Binding a helix face and strand edge of a Spirochaetota thioesterase

This site on a thioesterase from Spirochaetota poses a mixed chemical problem. An exposed strand edge offers backbone hydrogen bonds, while beside it aromatic and aliphatic side chains lie among charges of both signs. A binder must cover the nonpolar patches without leaving buried polar groups unpaired.

Target sequence: MEKRYKTRIYYRDTDMGGVVYYGRYLEFLEIGRTEYIRDAGMSVQDLYEKHGIISPVIEVNVRYLRPARYDDEITISVQPEKITNVKIFIKYELFNQKGDLLCVAHTVNGSIDRESFRPVRFPDEFLALWKQT

Starting minibinder, 73 residues: MSRKLRVRVDLDLPPEAQDRAMKDLVDRVLRRLLGDSFPGPDVTVRIVTRAFGVGSDRRTARFVFDLEVEIHN

The binder's first helix lies against the target helix carrying Tyr22 and Gly23, and its second strand pairs with the target strand from Ile58 to Tyr64. All structures and binding changes here are computed predictions, unconfirmed by measurement. Each variant is made from and compared with the reference, the best design so far, and its mutations carry forward only if it becomes the new reference.

T44S with I47L is predicted to leave binding about the same. Both sit on the binder's pairing strand, where position 44 only grazes the target. Leu47 keeps the backbone hydrogen bond to target Val60 but loses isoleucine's packing there. Binder Met22 picks up contact with Val60, which may compensate.

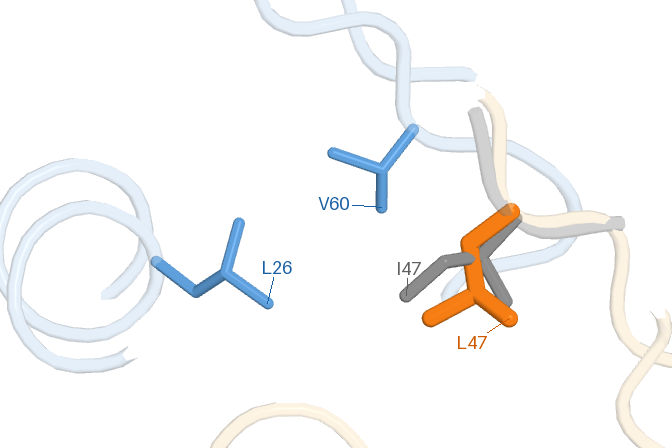
I47L beside target Leu26 and Val60, with the old side chain gray, the new one orange and target residues blue. Throughout, dashed lines are the polar contacts of just the one model drawn; the description keeps to bonds found in a majority of the models.

F38L, D42E and I47V together make little difference to predicted binding. In the binder's loop, Leu38 gives up phenylalanine's contact with target Tyr22. On the strand, the longer Glu42 retains the salt bridge to target Arg63 and reaches Leu65, while Val47 preserves both packing and backbone pairing with target Val60.

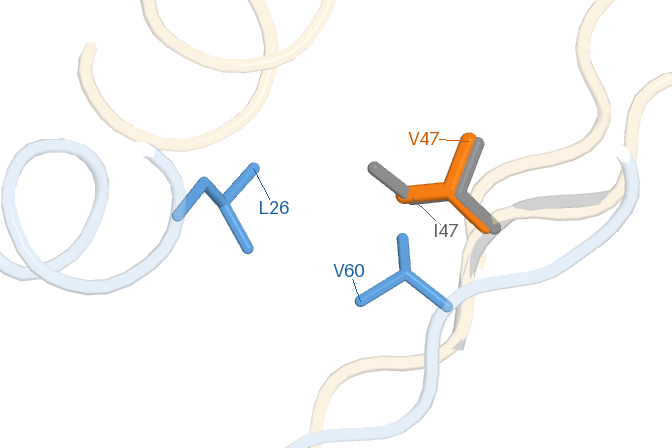
I47V with target Leu26 and Val60.

D27V with D36E is predicted to impair binding severely. Binder Asp27 rests against target Tyr21 and hydrogen-bonds to the backbone of Tyr22 and Gly23, at the start of a helix. Valine cannot make those bonds and only brushes Gly23. Binder loop position 36 is peripheral with either acid, so the lost hydrogen bonds are the likelier cause.

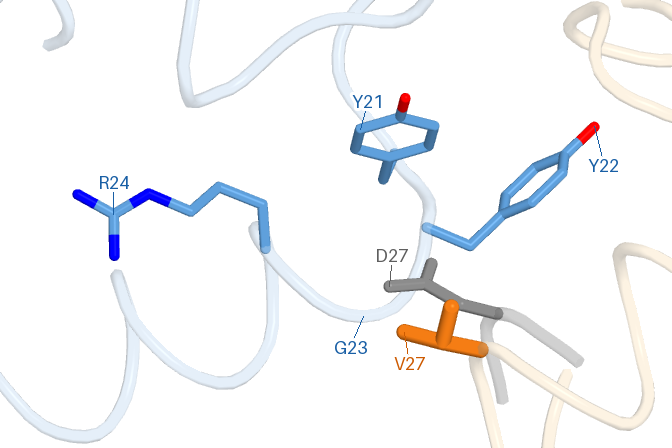
D27V near target Tyr21, Tyr22, Gly23 and Arg24.

A variant carrying L30V, F38L and V54F is expected to bind much like the reference. Binder Val30 still meets target Tyr22, Leu38 scarcely does, and loop position 54 makes no lasting contact before or after. Binder Val43 now also touches Tyr22, suggesting that neighbouring side chains can share the covering of this ring.

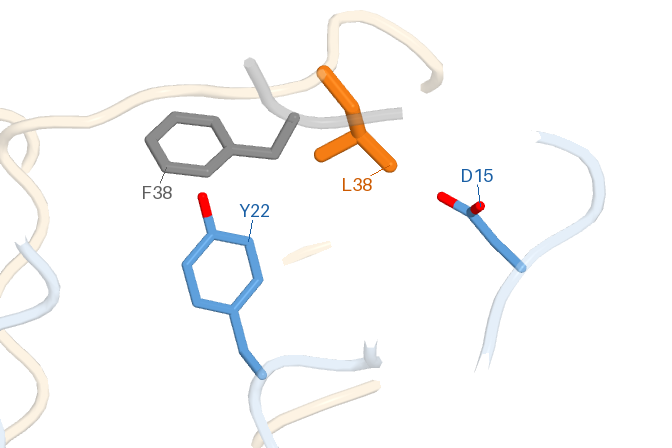
F38L with target Asp15 and Tyr22.

Predicted binding holds level with V43I and T60A. Binder Ile43 keeps its backbone bond and packing with target Tyr64 and extends to Tyr22, without evident benefit. Binder loop position 60 remains at the fringe of target Phe117.

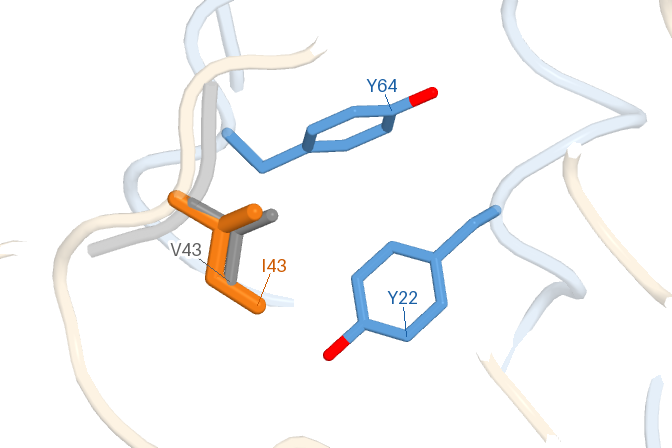
V43I beside target Tyr22 and Tyr64.

L34V, D42E and V43T are expected neither to help nor to hurt as a set. The shorter binder Val34 loses target Tyr22, but Thr43 contacts both Tyr22 and Tyr64 and stays paired, plausibly because threonine shares valine's branched shape. Binder Glu42 exchanges the salt bridge to target Arg63 for a backbone bond with Tyr64.

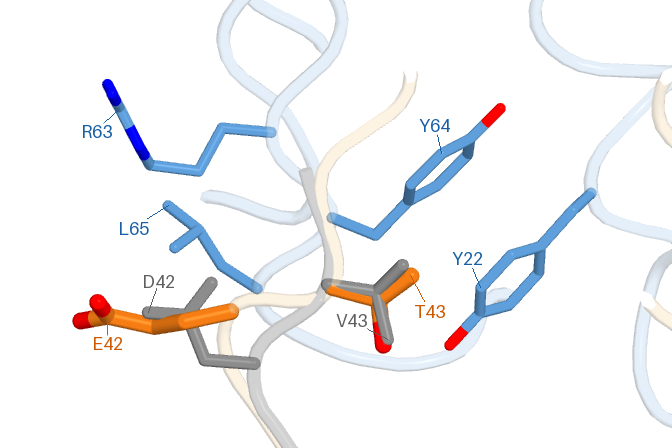
V43T and D42E with target Tyr22, Arg63, Tyr64 and Leu65.

With V26A, F38E and V45H, the design is predicted to bind far more weakly. Binder Ala26 loses valine's close fit against target Tyr22 and Gly23. His45 stays paired with target Val62 and adds a hydrogen bond to Tyr64, while Glu38 leaves target Tyr22 for a salt bridge with Arg69. Thinner helix packing or partial burial of a polar histidine could outweigh these gains, but the effects are not separated.

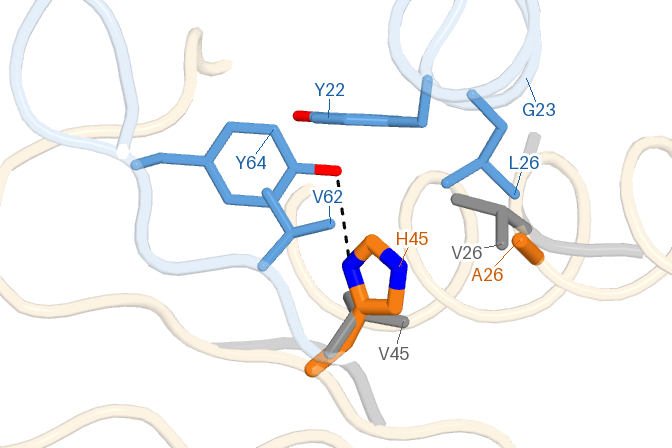
V45H and V26A among target Tyr22, Gly23, Leu26, Val62 and Tyr64.

K23E, D36E and R46E are expected to hurt binding. Binder Glu23 gains a salt bridge to target Arg24 but lies close to Glu27 and Glu30. On the binder's strand, Glu46 replaces a salt bridge to target Glu59 with another meeting of like charges. Position 36 stays marginal, so repulsion is a reasonable explanation.

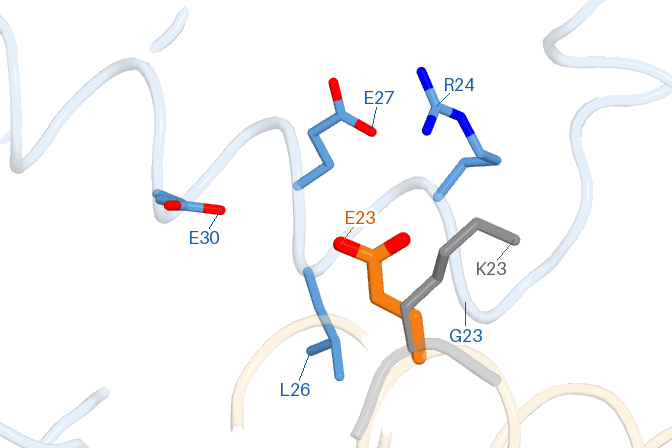
K23E near target Arg24, Glu27 and Glu30.

R46Q with G53P is predicted to improve binding, and this variant becomes the reference. Binder Gln46 holds target Glu59 through a hydrogen bond in place of the salt bridge. Further along the strand, Pro53 lies against target Phe117, which glycine hardly reaches. Proline adds nonpolar surface and restricts the backbone, either of which might help, though neither mutation is tested alone.

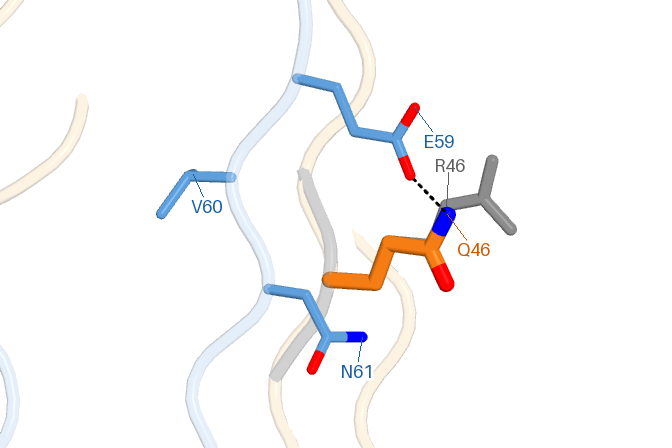
R46Q with target Glu59, Val60 and Asn61.

M22V and R31M are predicted to impair binding relative to this new reference. Binder Met22 reaches target Val57, whereas the shorter valine only skims Leu26. Nearby, binder Gln18 loses its packing against Val57 and Asp19 its salt bridge to target Arg33. Since position 31 makes little contact either way, a loosened helix contact around position 22 seems the better explanation.

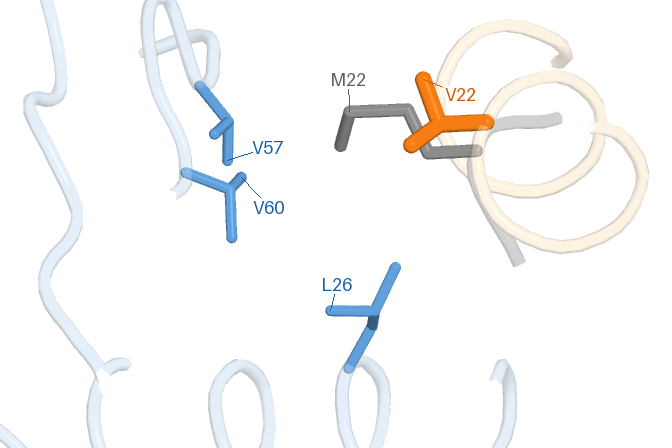
M22V among target Leu26, Val57 and Val60.

No clear change in binding is predicted for D19H with F38E. Binder His19 hydrogen-bonds to target Arg33, giving up a salt bridge but also removing a negative charge beside Glu30. Binder Glu38 trades broad packing around target Tyr22 and Pro67 for a salt bridge to Arg69. Its tolerance here points toward V26A or V45H as the trouble in the earlier F38E variant.

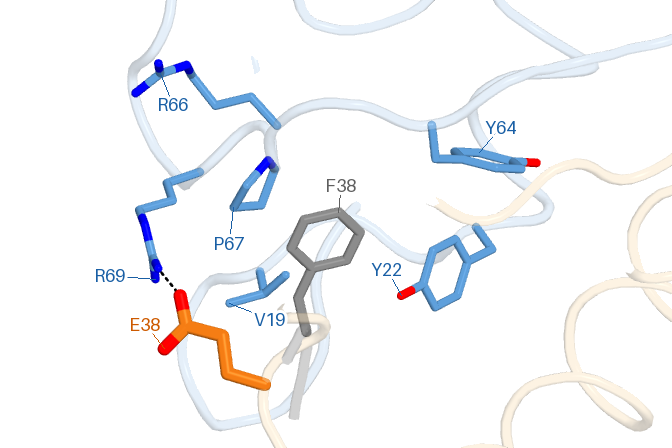
F38E with target Val19, Tyr22, Tyr64, Pro67 and Arg69.

L30M with D42N leaves expected binding essentially unchanged. Binder Met30 takes over leucine's nonpolar contact with target Tyr22. Asn42 loses the salt bridge to target Arg63 and makes a backbone bond with Tyr64, so that charge pair appears dispensable.

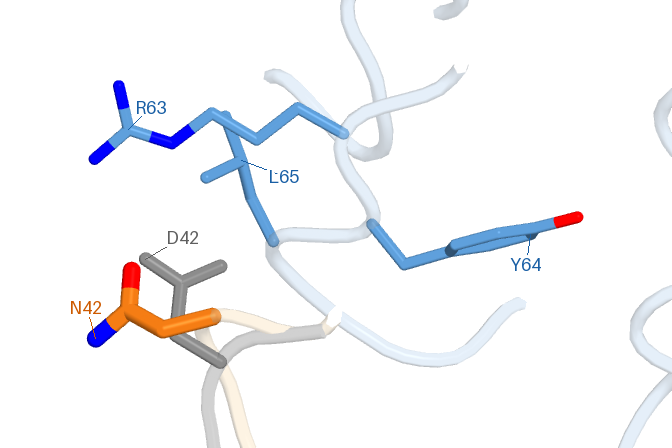
D42N beside target Arg63, Tyr64 and Leu65.

The combination of D36F and A51S is also predicted to be neutral. Binder Phe36 reaches from the loop to target Asp15 and Met16, and Ser51 touches target Phe117 as alanine does. The added loop contact brings no apparent advantage.

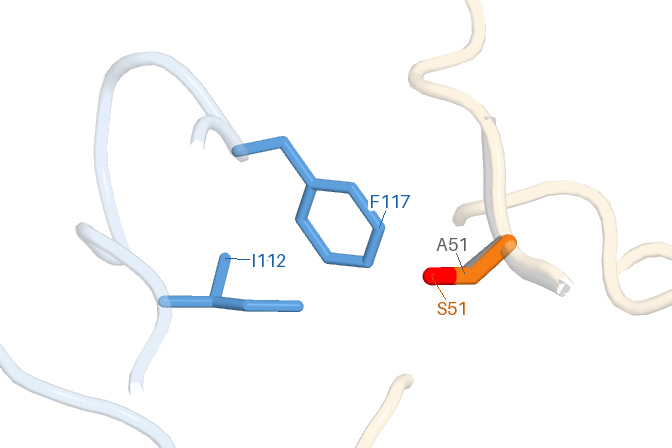
A51S near target Ile112 and Phe117.

V45Q with I47R is expected to hurt binding greatly. In the reference, binder Val45 and Ile47 pair with the target strand and lay their side chains against Tyr64 and Val60. The variant cannot be placed reliably on the target, so its contacts are unknown. Long polar side chains probably suit this nonpolar strip poorly.

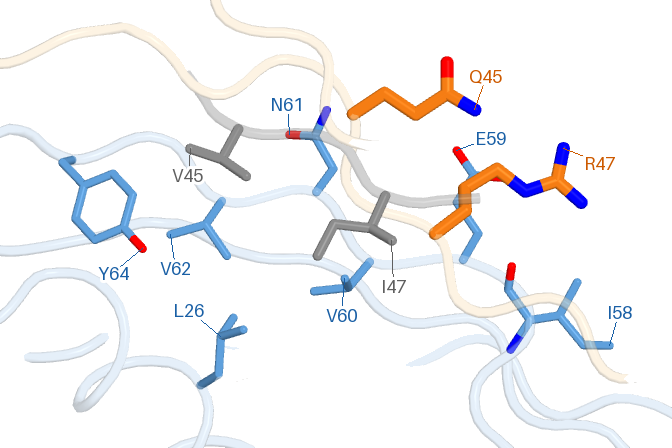
V45Q and I47R, with the variant laid onto the earlier design's pose, near target Leu26, Val60, Val62 and Tyr64.

D27N, D36P and V48R give about the same predicted binding as the reference. Binder Asn27 hydrogen-bonds to the backbone of target Tyr22 and Gly23, suggesting that this position needs a polar group more than a charge. Pro36 gives up only a glancing contact, and Arg48 adds a salt bridge to target Glu59 without a net gain.

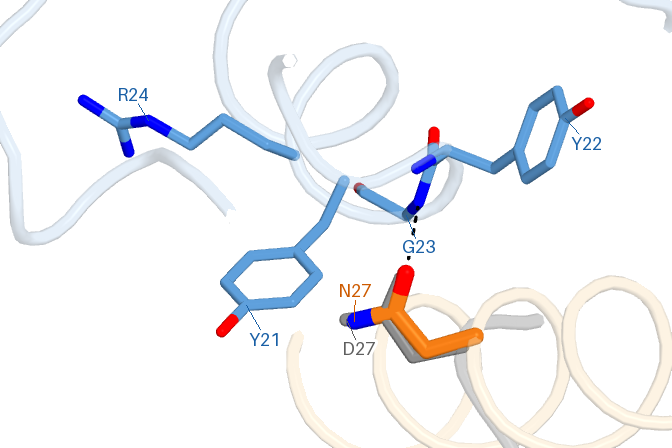
D27N with target Tyr21, Tyr22, Gly23 and Arg24.

The variant with V26Q and I47N is predicted to bind much more weakly. Binder Val26 fits against target Tyr22 and Gly23 in the reference, and Ile47 against Val60. Neither replacement keeps a stable contact, and the binder sits differently on the target. Putting amides into both the helix and strand contacts likely undermines the nonpolar centre of the interface.

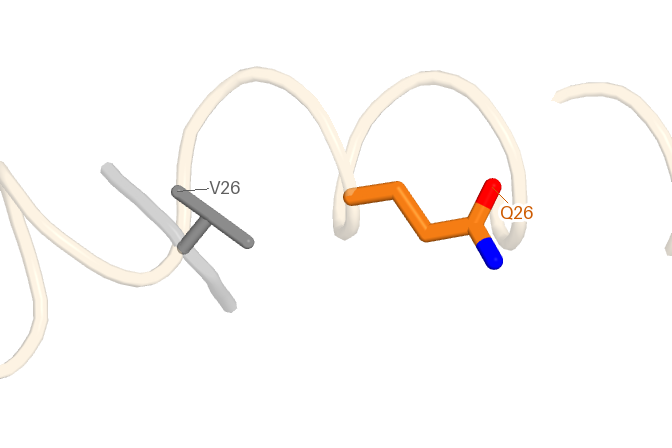
V26Q, with the old binder laid onto the new pose and no target residue near enough to draw.

K23A, D27N and D42E yield a design predicted to bind more tightly, which becomes the reference. Binder Ala23 keeps lysine's contacts with target Gly23 and Glu27 using a small, helix-favouring side chain. Asn27 retains the bond to the Gly23 backbone and meets target Tyr21, while Glu42 adds packing on target Arg63 and Leu65 to its salt bridge. D27N and D42E also occur in neutral variants, which hints at a role for K23A without isolating it.

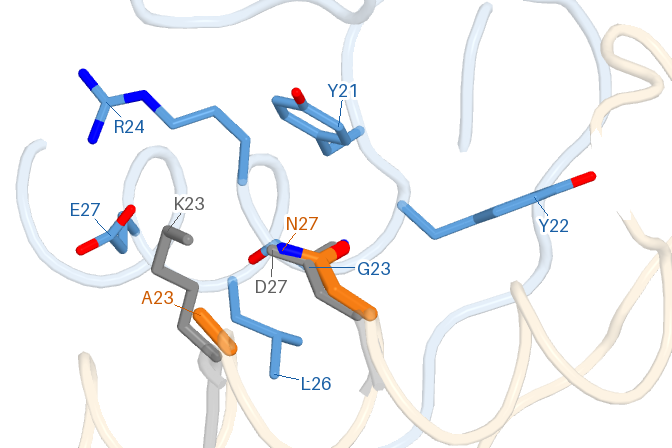
D27N and K23A near target Tyr21, Tyr22, Gly23 and Glu27.

Q18N, A23V and L30A are predicted to impair binding sharply. All lie on the binder's helix. Asn18 keeps the hydrogen bond to target Val57 but loses the packing, the bulkier Val23 additionally meets target Leu26, and Ala30 still touches Tyr22 with less surface to offer. Binder Pro15 loses target Ile54 and Asp19 leaves Glu30, suggesting a shifted helix, but the contacts single out no cause.

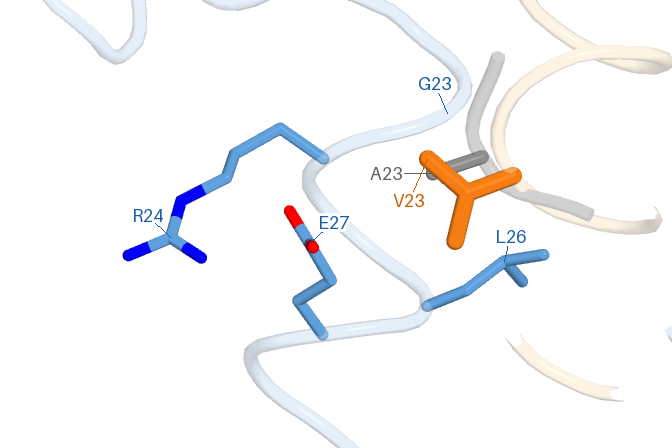
A23V with target Gly23, Arg24, Leu26 and Glu27.

F38P with V48R has no appreciable effect on predicted binding. Binder Pro38 abandons phenylalanine's contacts with target Val19, Tyr22 and Pro67, while Arg48 again forms a salt bridge with target Glu59. The changes may offset each other, or both positions may matter little.

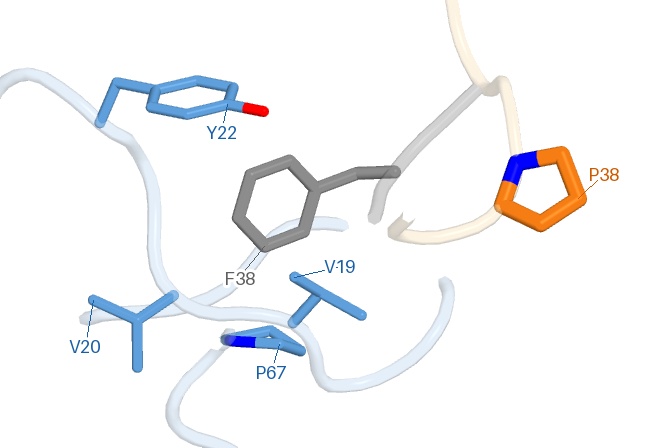
F38P near target Val19, Val20, Tyr22 and Pro67.

The best design overall carries K23A, D27N, D42E, R46Q and G53P. It is predicted to bind more tightly than the start, and its interface is modelled with confidence.

Final sequence: MSRKLRVRVDLDLPPEAQDRAMADLVNRVLRRLLGDSFPGPEVTVQIVTRAFPVGSDRRTARFVFDLEVEIHN

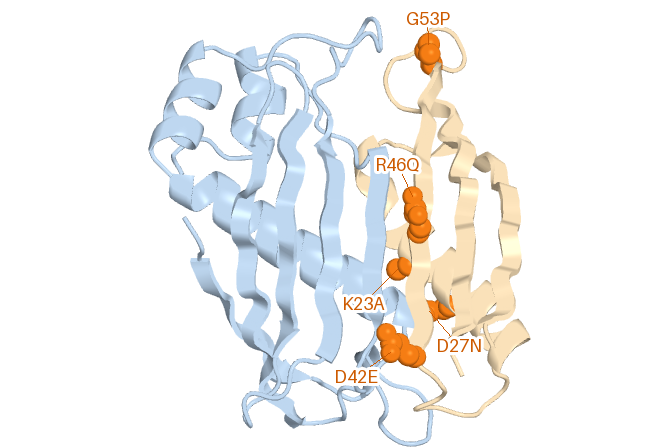
The final complex, with the target pale blue, the binder pale orange and side chains that differ from the start as orange spheres.

The predictions favor a binder that combines strand pairing with close helix packing, although grouped mutations make each position's role an inference. Binder positions 43, 45, 47 and 49 pair with target Tyr64, Val62, Val60 and Ile58. Valine suits 45, aliphatic residues suit 47, and 43 accepts valine, isoleucine or threonine. On the binder's helix, the favored pattern is Gln18 and Met22 reaching target Val57, alanine at 23, valine at 26, aspartate or asparagine at 27 for the target backbone, and a nonpolar residue larger than alanine at 30 against target Tyr22.

Around this core, the predictions favor binder Gln46 facing target Glu59 together with Pro53 against target Phe117, while binder positions 36, 38, 42 and 48 allow variation. They argue against acids at 23 and 46 facing the target's glutamates, shortened side chains at 22 and 26, valine at 27, and polar replacements at 26, 45 and 47.